# Side-chain swaps in a minibinder for a hemerythrin-like protein

The target is a hemerythrin-like domain-containing protein: MAVREPDAIALLKQDHREVEDLFEQYEKAKADGRKSKIAEQICSALIAHTMIEEEIFYPAVRGKIEEDTVDEAYVEHDGAKMLIQELMNGSPEDDFYDAKMTVLSEEIKHHVHEEEARSEGMFAQARQAGVDVAELGQQMRQRKQELLAQFKAGGLPQPKTTTFGQMSASAGGVAVPAE

The minibinder starts as: SEEERERRLEEARKLLKVFKYFREILVGHAEKAEREGDKEQLRVIEDMFKKKLRRLERLIEELEEVSEELLEEAKEVYERYAKAYEKVRRARRR

Computed backbone of the complex, before any changes:
């Protein structure tokens, strides 16, 4: 039986379900050691997820869907990245660590809802615009595997916030679609 | 249904608590960016405040005629965000 890879949207939705499950595991965890392992998994998943979106998916949909939809997604990413930095630089023993994780969870929930909304969400707009989600999915899957291998070998990078105005030019000197 | 309404009110209470704490985080990052002269980071944070204000406006509209207590709380949160937003704008322009 031939194995078919998920398209870009299916891949991103799988990431959303994975991180949602990790947030639930964190809420149930009691020991700081287990919380720390789950927090690292959350940060790793979110850093990789935001990178493939910003490197591949968002540039591919910009100009084809509502401009505000893409712009707001970048802003939401920057909020999540700021919280990830806070979590990476702390530990579950810190007084506000659980609160920061809760804030991150709610920000991701909002972001996911905006992307997955049935008629006006980013994914719906991308499909309506005829974006080649199969091709993007192949590029994103390969890139995600590379990133996760790099994180395992060298540790998690500190996420970098994006400049909204500069990124709206489809990374004028930066965005080169992976072939 | 009454169960759906109660669930939505509970979600609004949680969301307002999250907004209150996130404002503290954003302000801390803005103060650090200001001390370091990082105008680009101040612009990023300014954009985050703009987004949060729009989300709070929608929440206020949703709470209209639903819960006077939560509506007043949401308006107070909005005002604190608006004040912080203005402070970041001034710091960026300085």
């Amino acid at each position: 039986m031939a194995v078919r890879e998920p398209d870009a949207i299916a891949l991103l939705k799988q990431d959303h379900r994975e991180v949602e499950d990790l947030f639930e595991q964190y809420e149930k965890a009691k020991a700081d050691g287990r919380k720390s392992k789950i927090a690292e998994q959350i940060c790793s998943a979110l850093i990789a997820h935001t990178m493939i979106e910003e490197e591949i998916f968002y540039p591919a949909v910009r100009g084809k869907i509502e401009e505000d939809t893409v712009d707001e997604a970048y802003v939401e990413h920057d909020g999540a990245k700021m919280l990830i930095q806070e979590l990476m630089n702390g530990s579950p023993e810190d007084d506000f660590y659980d609160a920061k994780m809760t804030v991150l969870s709610e920000e991701i929930k909002h972001h996911v809802h905006e992307e997955e909304a049935r008629s006006e969400g980013m994914f719906a707009q991308a499909r309506q615009a005829g974006v080649d989600v199969a091709e993007l999915g192949q590029q994103m899957r390969q890139r995600k595997q590379e990133l996760l291998a790099q994180f395992k070998a060298g540790g998690l990078p500190q996420p970098k916030t994006t400049t909204f105005g500069q990124m709206s030019a489809s990374a004028g000197g930066v965005a080169v679609p992976a072939e | 249904s009454e169960e759906e309404r109660e669930r939505r009110l509970e979600e609004a209470r949680k969301l307002l608590k999250v907004f209150k704490y996130f404002r503290e985080i954003l302000v801390g990052h803005a103060e650090k960016a200001e001390r370091e002269g990082d105008k680009e980071q101040l612009r990023v944070i300014e954009d985050m405040f703009k987004k949060k204000l729009r989300r709070l406006e929608r929440l206020i509209e949703e709470l209209e005629e639903v819960s006077e207590e939560l509506l007043e709380e949401a308006k107070e949160v909005y005002e604190r965000y608006a004040k912080a937003y203005e402070k970041v704008r001034r710091a960026r322009r300085r």

All structures and binding outcomes here are predicted, and none has been measured.

## Y21->V

Binder Y21 rests against target F96, A99, K100 and V103, so what happens when it shrinks to valine?

The variant is predicted to bind more tightly and becomes the working design. V21 touches only target V103, which suggests that tyrosine's wider reach comes at a cost, perhaps that of accommodating its hydroxyl.

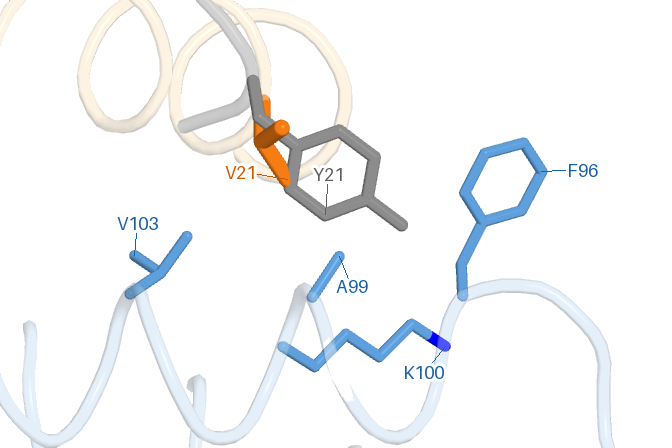
Y21->V beside target F96, A99, K100 and V103, with the old side chain gray, the new one orange and target residues blue. Throughout, dashed lines are the polar contacts of just the one model drawn; the text follows the consensus of the predictions, so the two can differ.

## K51->L

Binder K51 forms salt bridges with target E72 and E76. How does uncharged leucine compare?

Predicted binding is tighter, and the swap is kept. L51 lies against target E72 and V75. Covering this surface with a nonpolar group may be worth more than charge pairs that compete with water.

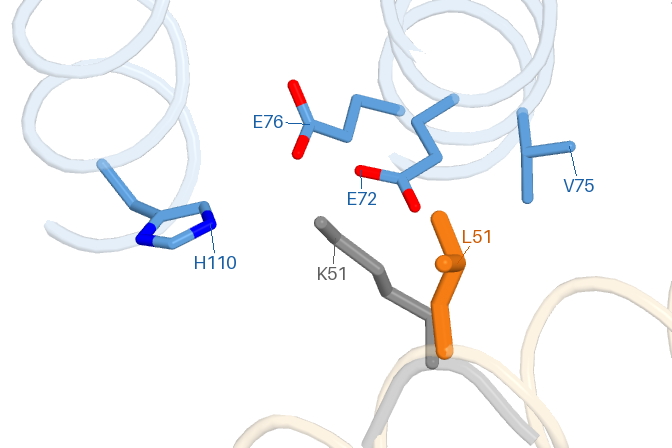
K51->L near target E72, V75, E76 and H110.

## I25->R

What does arginine do in place of binder I25, which touches target L83?

The design is predicted to bind far more weakly, so I25 stays. No reliable bound arrangement emerges to show new contacts, but a long, charged side chain probably suits this hydrophobic spot poorly.

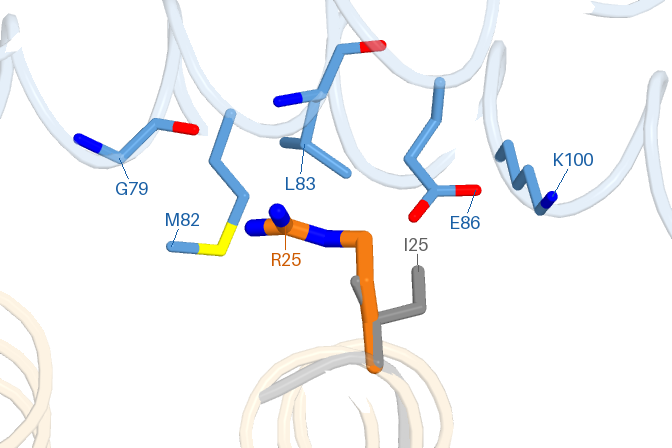
I25->R laid onto the working design's pose, near target M82, L83 and E86.

## V18->L

Binder V18 meets target V103 and E106. Does leucine's extra carbon matter?

Predicted binding is about the same, and V18 remains. L18 also reaches target T102, while binder L15 takes over contact with target E106 from binder K14, whose salt bridge is lost. The gains and losses may cancel.

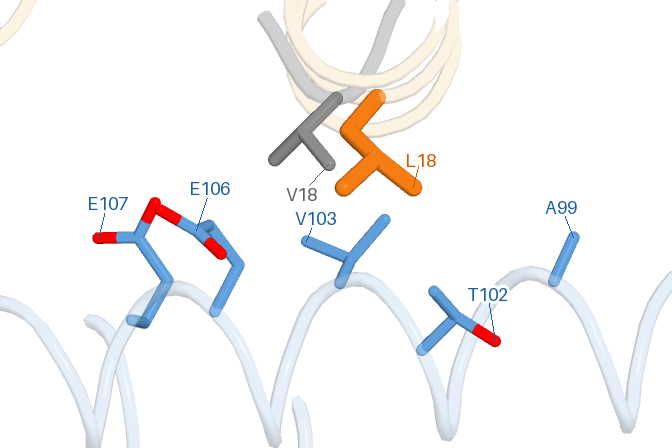
V18->L beside target T102, V103 and E106.

## R55->L

Binder R55 makes a salt bridge with target E107 and leans on target H110. What follows from putting leucine here?

This variant is predicted to bind much more weakly and is set aside. L55 retains the H110 contact without the bridge, binder L51 leaves target E72, and binder E40 meets target T163. A greasy side chain may be unwelcome beside the target's acidic groups.

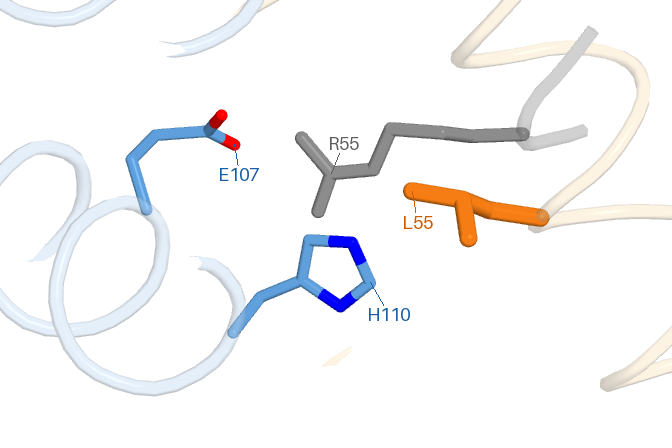
R55->L with target E107 and H110.

## V21->F

Binder V21 touches only target V103. What if a ring returns, this time as phenylalanine?

The prediction hardly moves, so the working design keeps V21. F21 regains target F96, A99 and K100, and binder E40 touches target T163, apparently for little net benefit. Since phenylalanine matches valine where tyrosine trails it, the hydroxyl is a likelier liability than the ring.

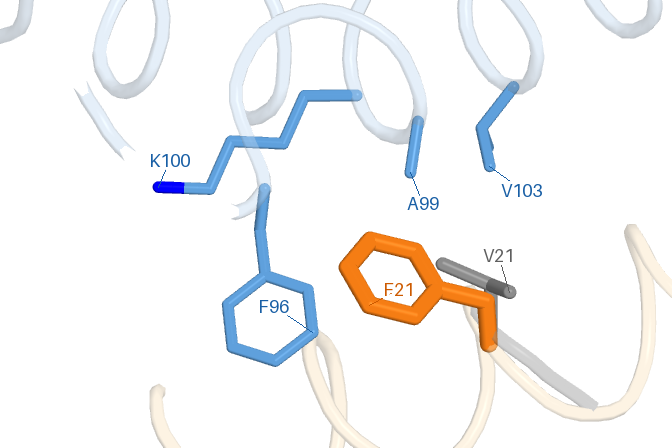
V21->F among target F96, A99, K100 and V103.

## R43->H

Binder R43 only grazes target G165. Does histidine change anything?

Predicted binding stays roughly level, and the swap is not kept. H43 settles against target F164, but this contact at the edge of the site seems to contribute little.

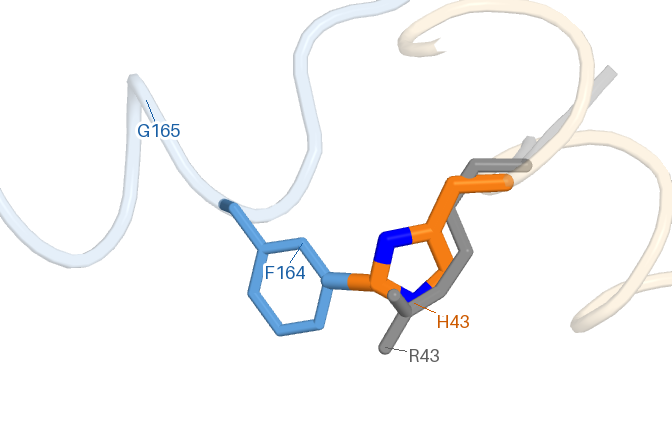
R43->H near target F164 and G165.

## K52->Q

How does neutral glutamine fare in place of binder K52, a salt-bridge partner of target E107?

The variant is predicted to bind about as tightly, and K52 stays. Q52 has no lasting target contact, binder F22 and M48 lose some packing, and binder E11 and K14 approach like charges on the target. Binder R55 gains a bridge to target E76, which may compensate.

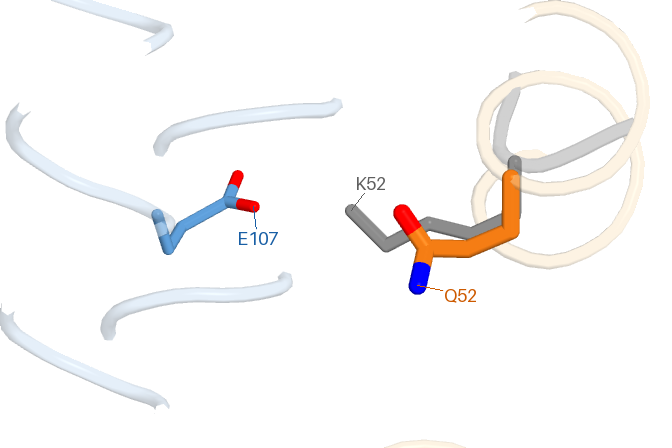
K52->Q beside target E107.

## F22->W and R55->K

Binder F22 nestles among target G79, L83, V103 and E107, while binder R55 engages target E107 and H110. What comes of pairing a larger ring with a shorter positive side chain?

The pair is predicted to bind far more weakly, and neither swap is kept. W22 still touches G79, L83 and V103 and hydrogen-bonds to E107. K55 bridges to target E76 instead of E107 and hydrogen-bonds to H110. Binder I45 and D47 lose contacts, and binder E11 and K14 approach like charges. The bigger ring might shift the fit, but the two swaps' effects cannot be separated.

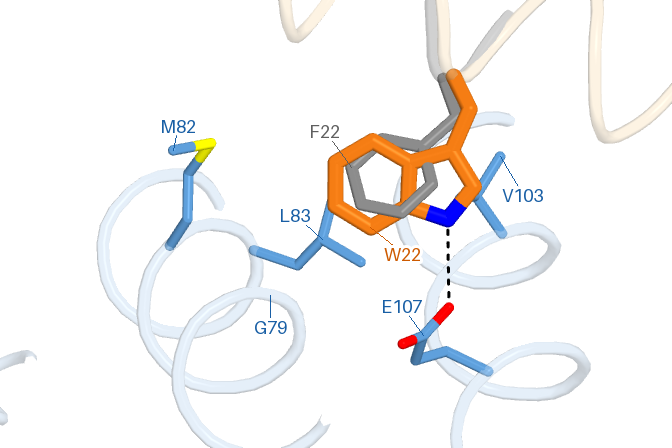
F22->W among target G79, L83, V103 and E107.

## L51->R

Binder L51 lies against target E72 and V75, in an acidic stretch. What does arginine bring?

Predicted binding is much weaker, so L51 remains. R51 keeps both contacts and forms salt bridges with target D68 and E72, while binder D47 loses V75. As with lysine, the bridges may not repay the cost of drawing a charge out of water.

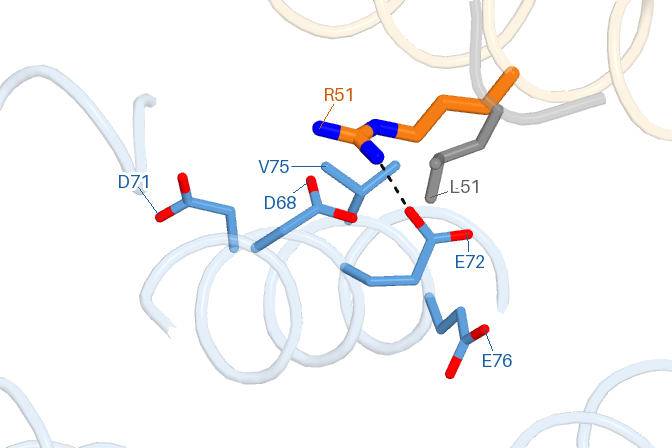
L51->R near target D68, E72 and V75.

## L51->W

What if tryptophan takes binder L51's place against target E72 and V75?

There is little predicted difference, and leucine is retained. W51 extends to target D68 as well, but binder D47 loses V75 and binder R54 loses its bridge to E72. This position seems to tolerate bulk better than positive charge.

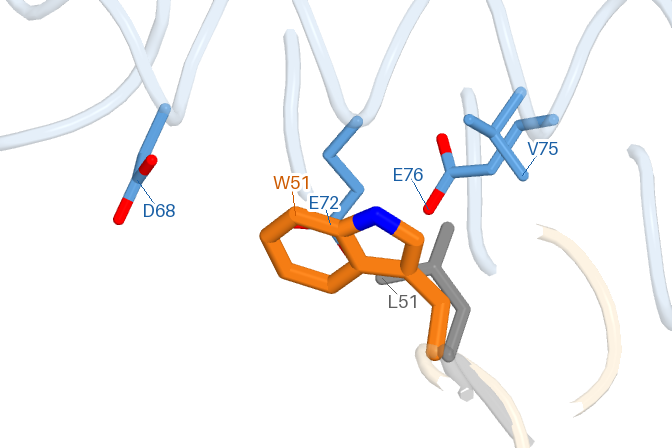
L51->W near target D68, E72, V75 and E76.

## I25->N

Binder I25 sits against target L83. How does asparagine, similar in size but polar, behave there?

The variant is predicted to bind far more weakly and is dropped. N25 still touches L83, so the contacts alone do not explain the loss. Together with the arginine result, it suggests a need for hydrophobic character here.

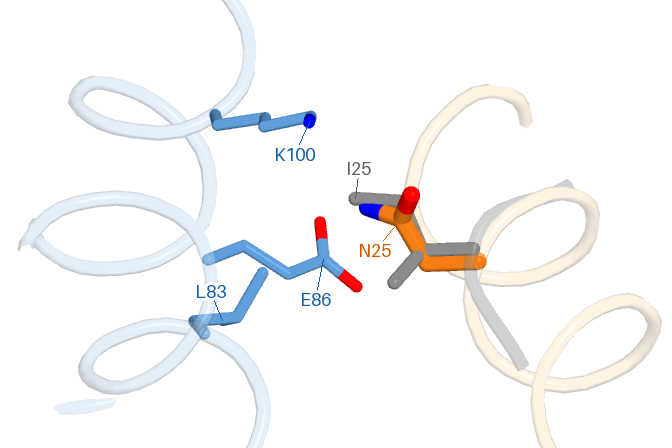
I25->N beside target L83, E86 and K100.

## D47->N and R55->S

Binder D47 touches target V75, and binder R55 engages target E107 and H110. What happens when both become neutral and polar?

Predicted binding is essentially unchanged, and neither swap is adopted. N47 keeps the V75 contact, while S55 has no persistent partner. The R55 bridge may therefore be dispensable, with serine less troublesome than leucine, although N47 could be masking a loss.

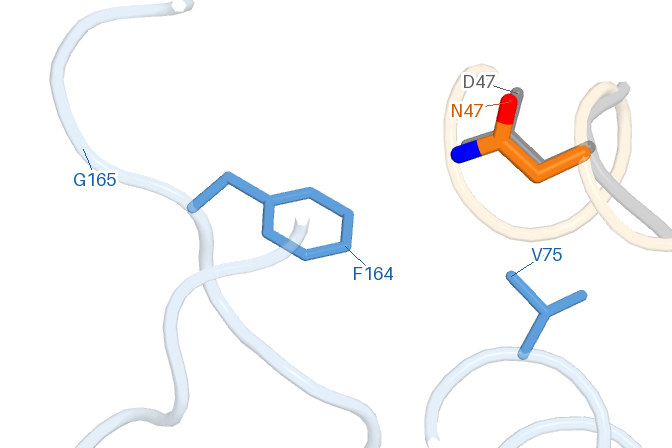
D47->N near target V75, F164 and G165.

## F22->M and R58->K

Binder F22 contacts target G79, L83, V103 and E107, whereas binder R58 just brushes target H110. How do methionine and lysine compare?

The design is predicted to bind more weakly, so both original residues stay. M22 holds only L83 and V103, and K58 makes no regular contact. Reduced packing at position 22 is a plausible cause, though neither swap is tested alone.

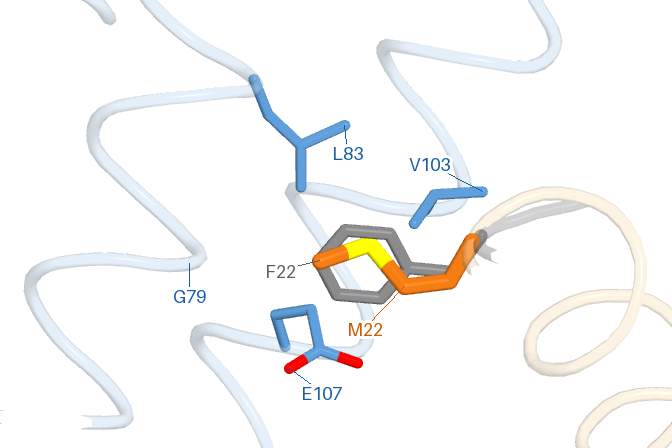
F22->M among target G79, L83, V103 and E107.

## R43->E and M48->V

Binder R43 skims target G165, and binder M48 covers target V75, D78, G79 and M82. What results from reversing the first residue's charge and shortening the second?

This variant is predicted to bind more tightly, and both swaps join the working design. E43 has no stable target partner and V48 touches the same residues as methionine, so the contacts do not explain the gain. Compact valine may fit more neatly, or the charge change may help.

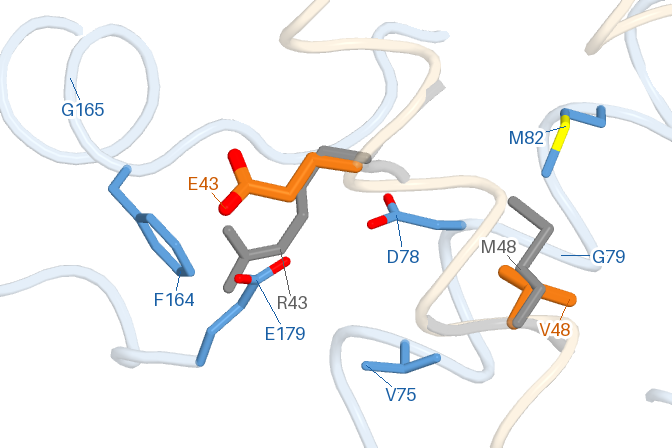
M48->V and R43->E with target V75, D78, G79, M82 and G165.

## What this target wants from a binder

The best design overall carries Y21->V, R43->E, M48->V and K51->L, and is predicted to bind far more tightly than the start, with a confidently modelled interface.

Its sequence is: SEEERERRLEEARKLLKVFKVFREILVGHAEKAEREGDKEQLEVIEDVFKLKLRRLERLIEELEEVSEELLEEAKEVYERYAKAYEKVRRARRR

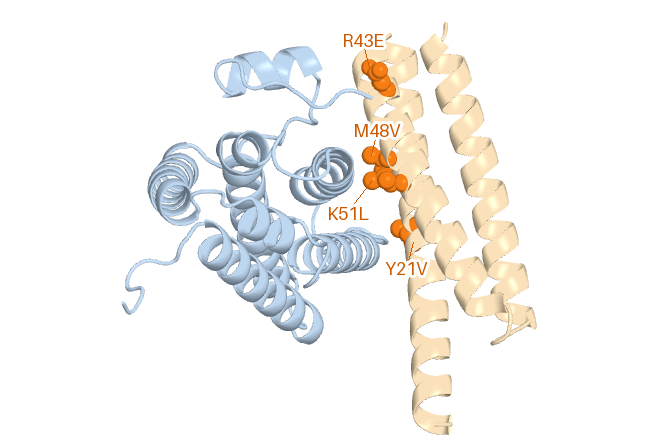
The final complex, with the target pale blue, the binder pale orange and side chains that differ from the start as orange spheres.

The predictions favor a hydrophobic face spanning two binder helices. On the first, V18, V21, F22, I25 and L26 cover the target surface around M82, L83 and V103. Isoleucine is strongly preferred to the polar residues tried at 25, phenylalanine is the safest choice at 22, and valine suffices at 21. On the second, V44, I45, V48 and L51 follow target E72, V75, D78, G79 and M82, with valine adequate at 48 and a nonpolar side chain favored at 51.

Polar contacts border this face. Binder K14 pairs with target E106, binder R54 with target E72, and binder K52 and R55 with target E107, though several of these bridges appear individually dispensable. Binder H29 and Q41 hydrogen-bond to target E86 and T161, respectively.

The predictions argue against polarity at binder position 25, positive charge at 51, tyrosine at 21 and leucine at 55. They reward a side chain's chemical match to its surroundings more consistently than extra contacts or salt bridges.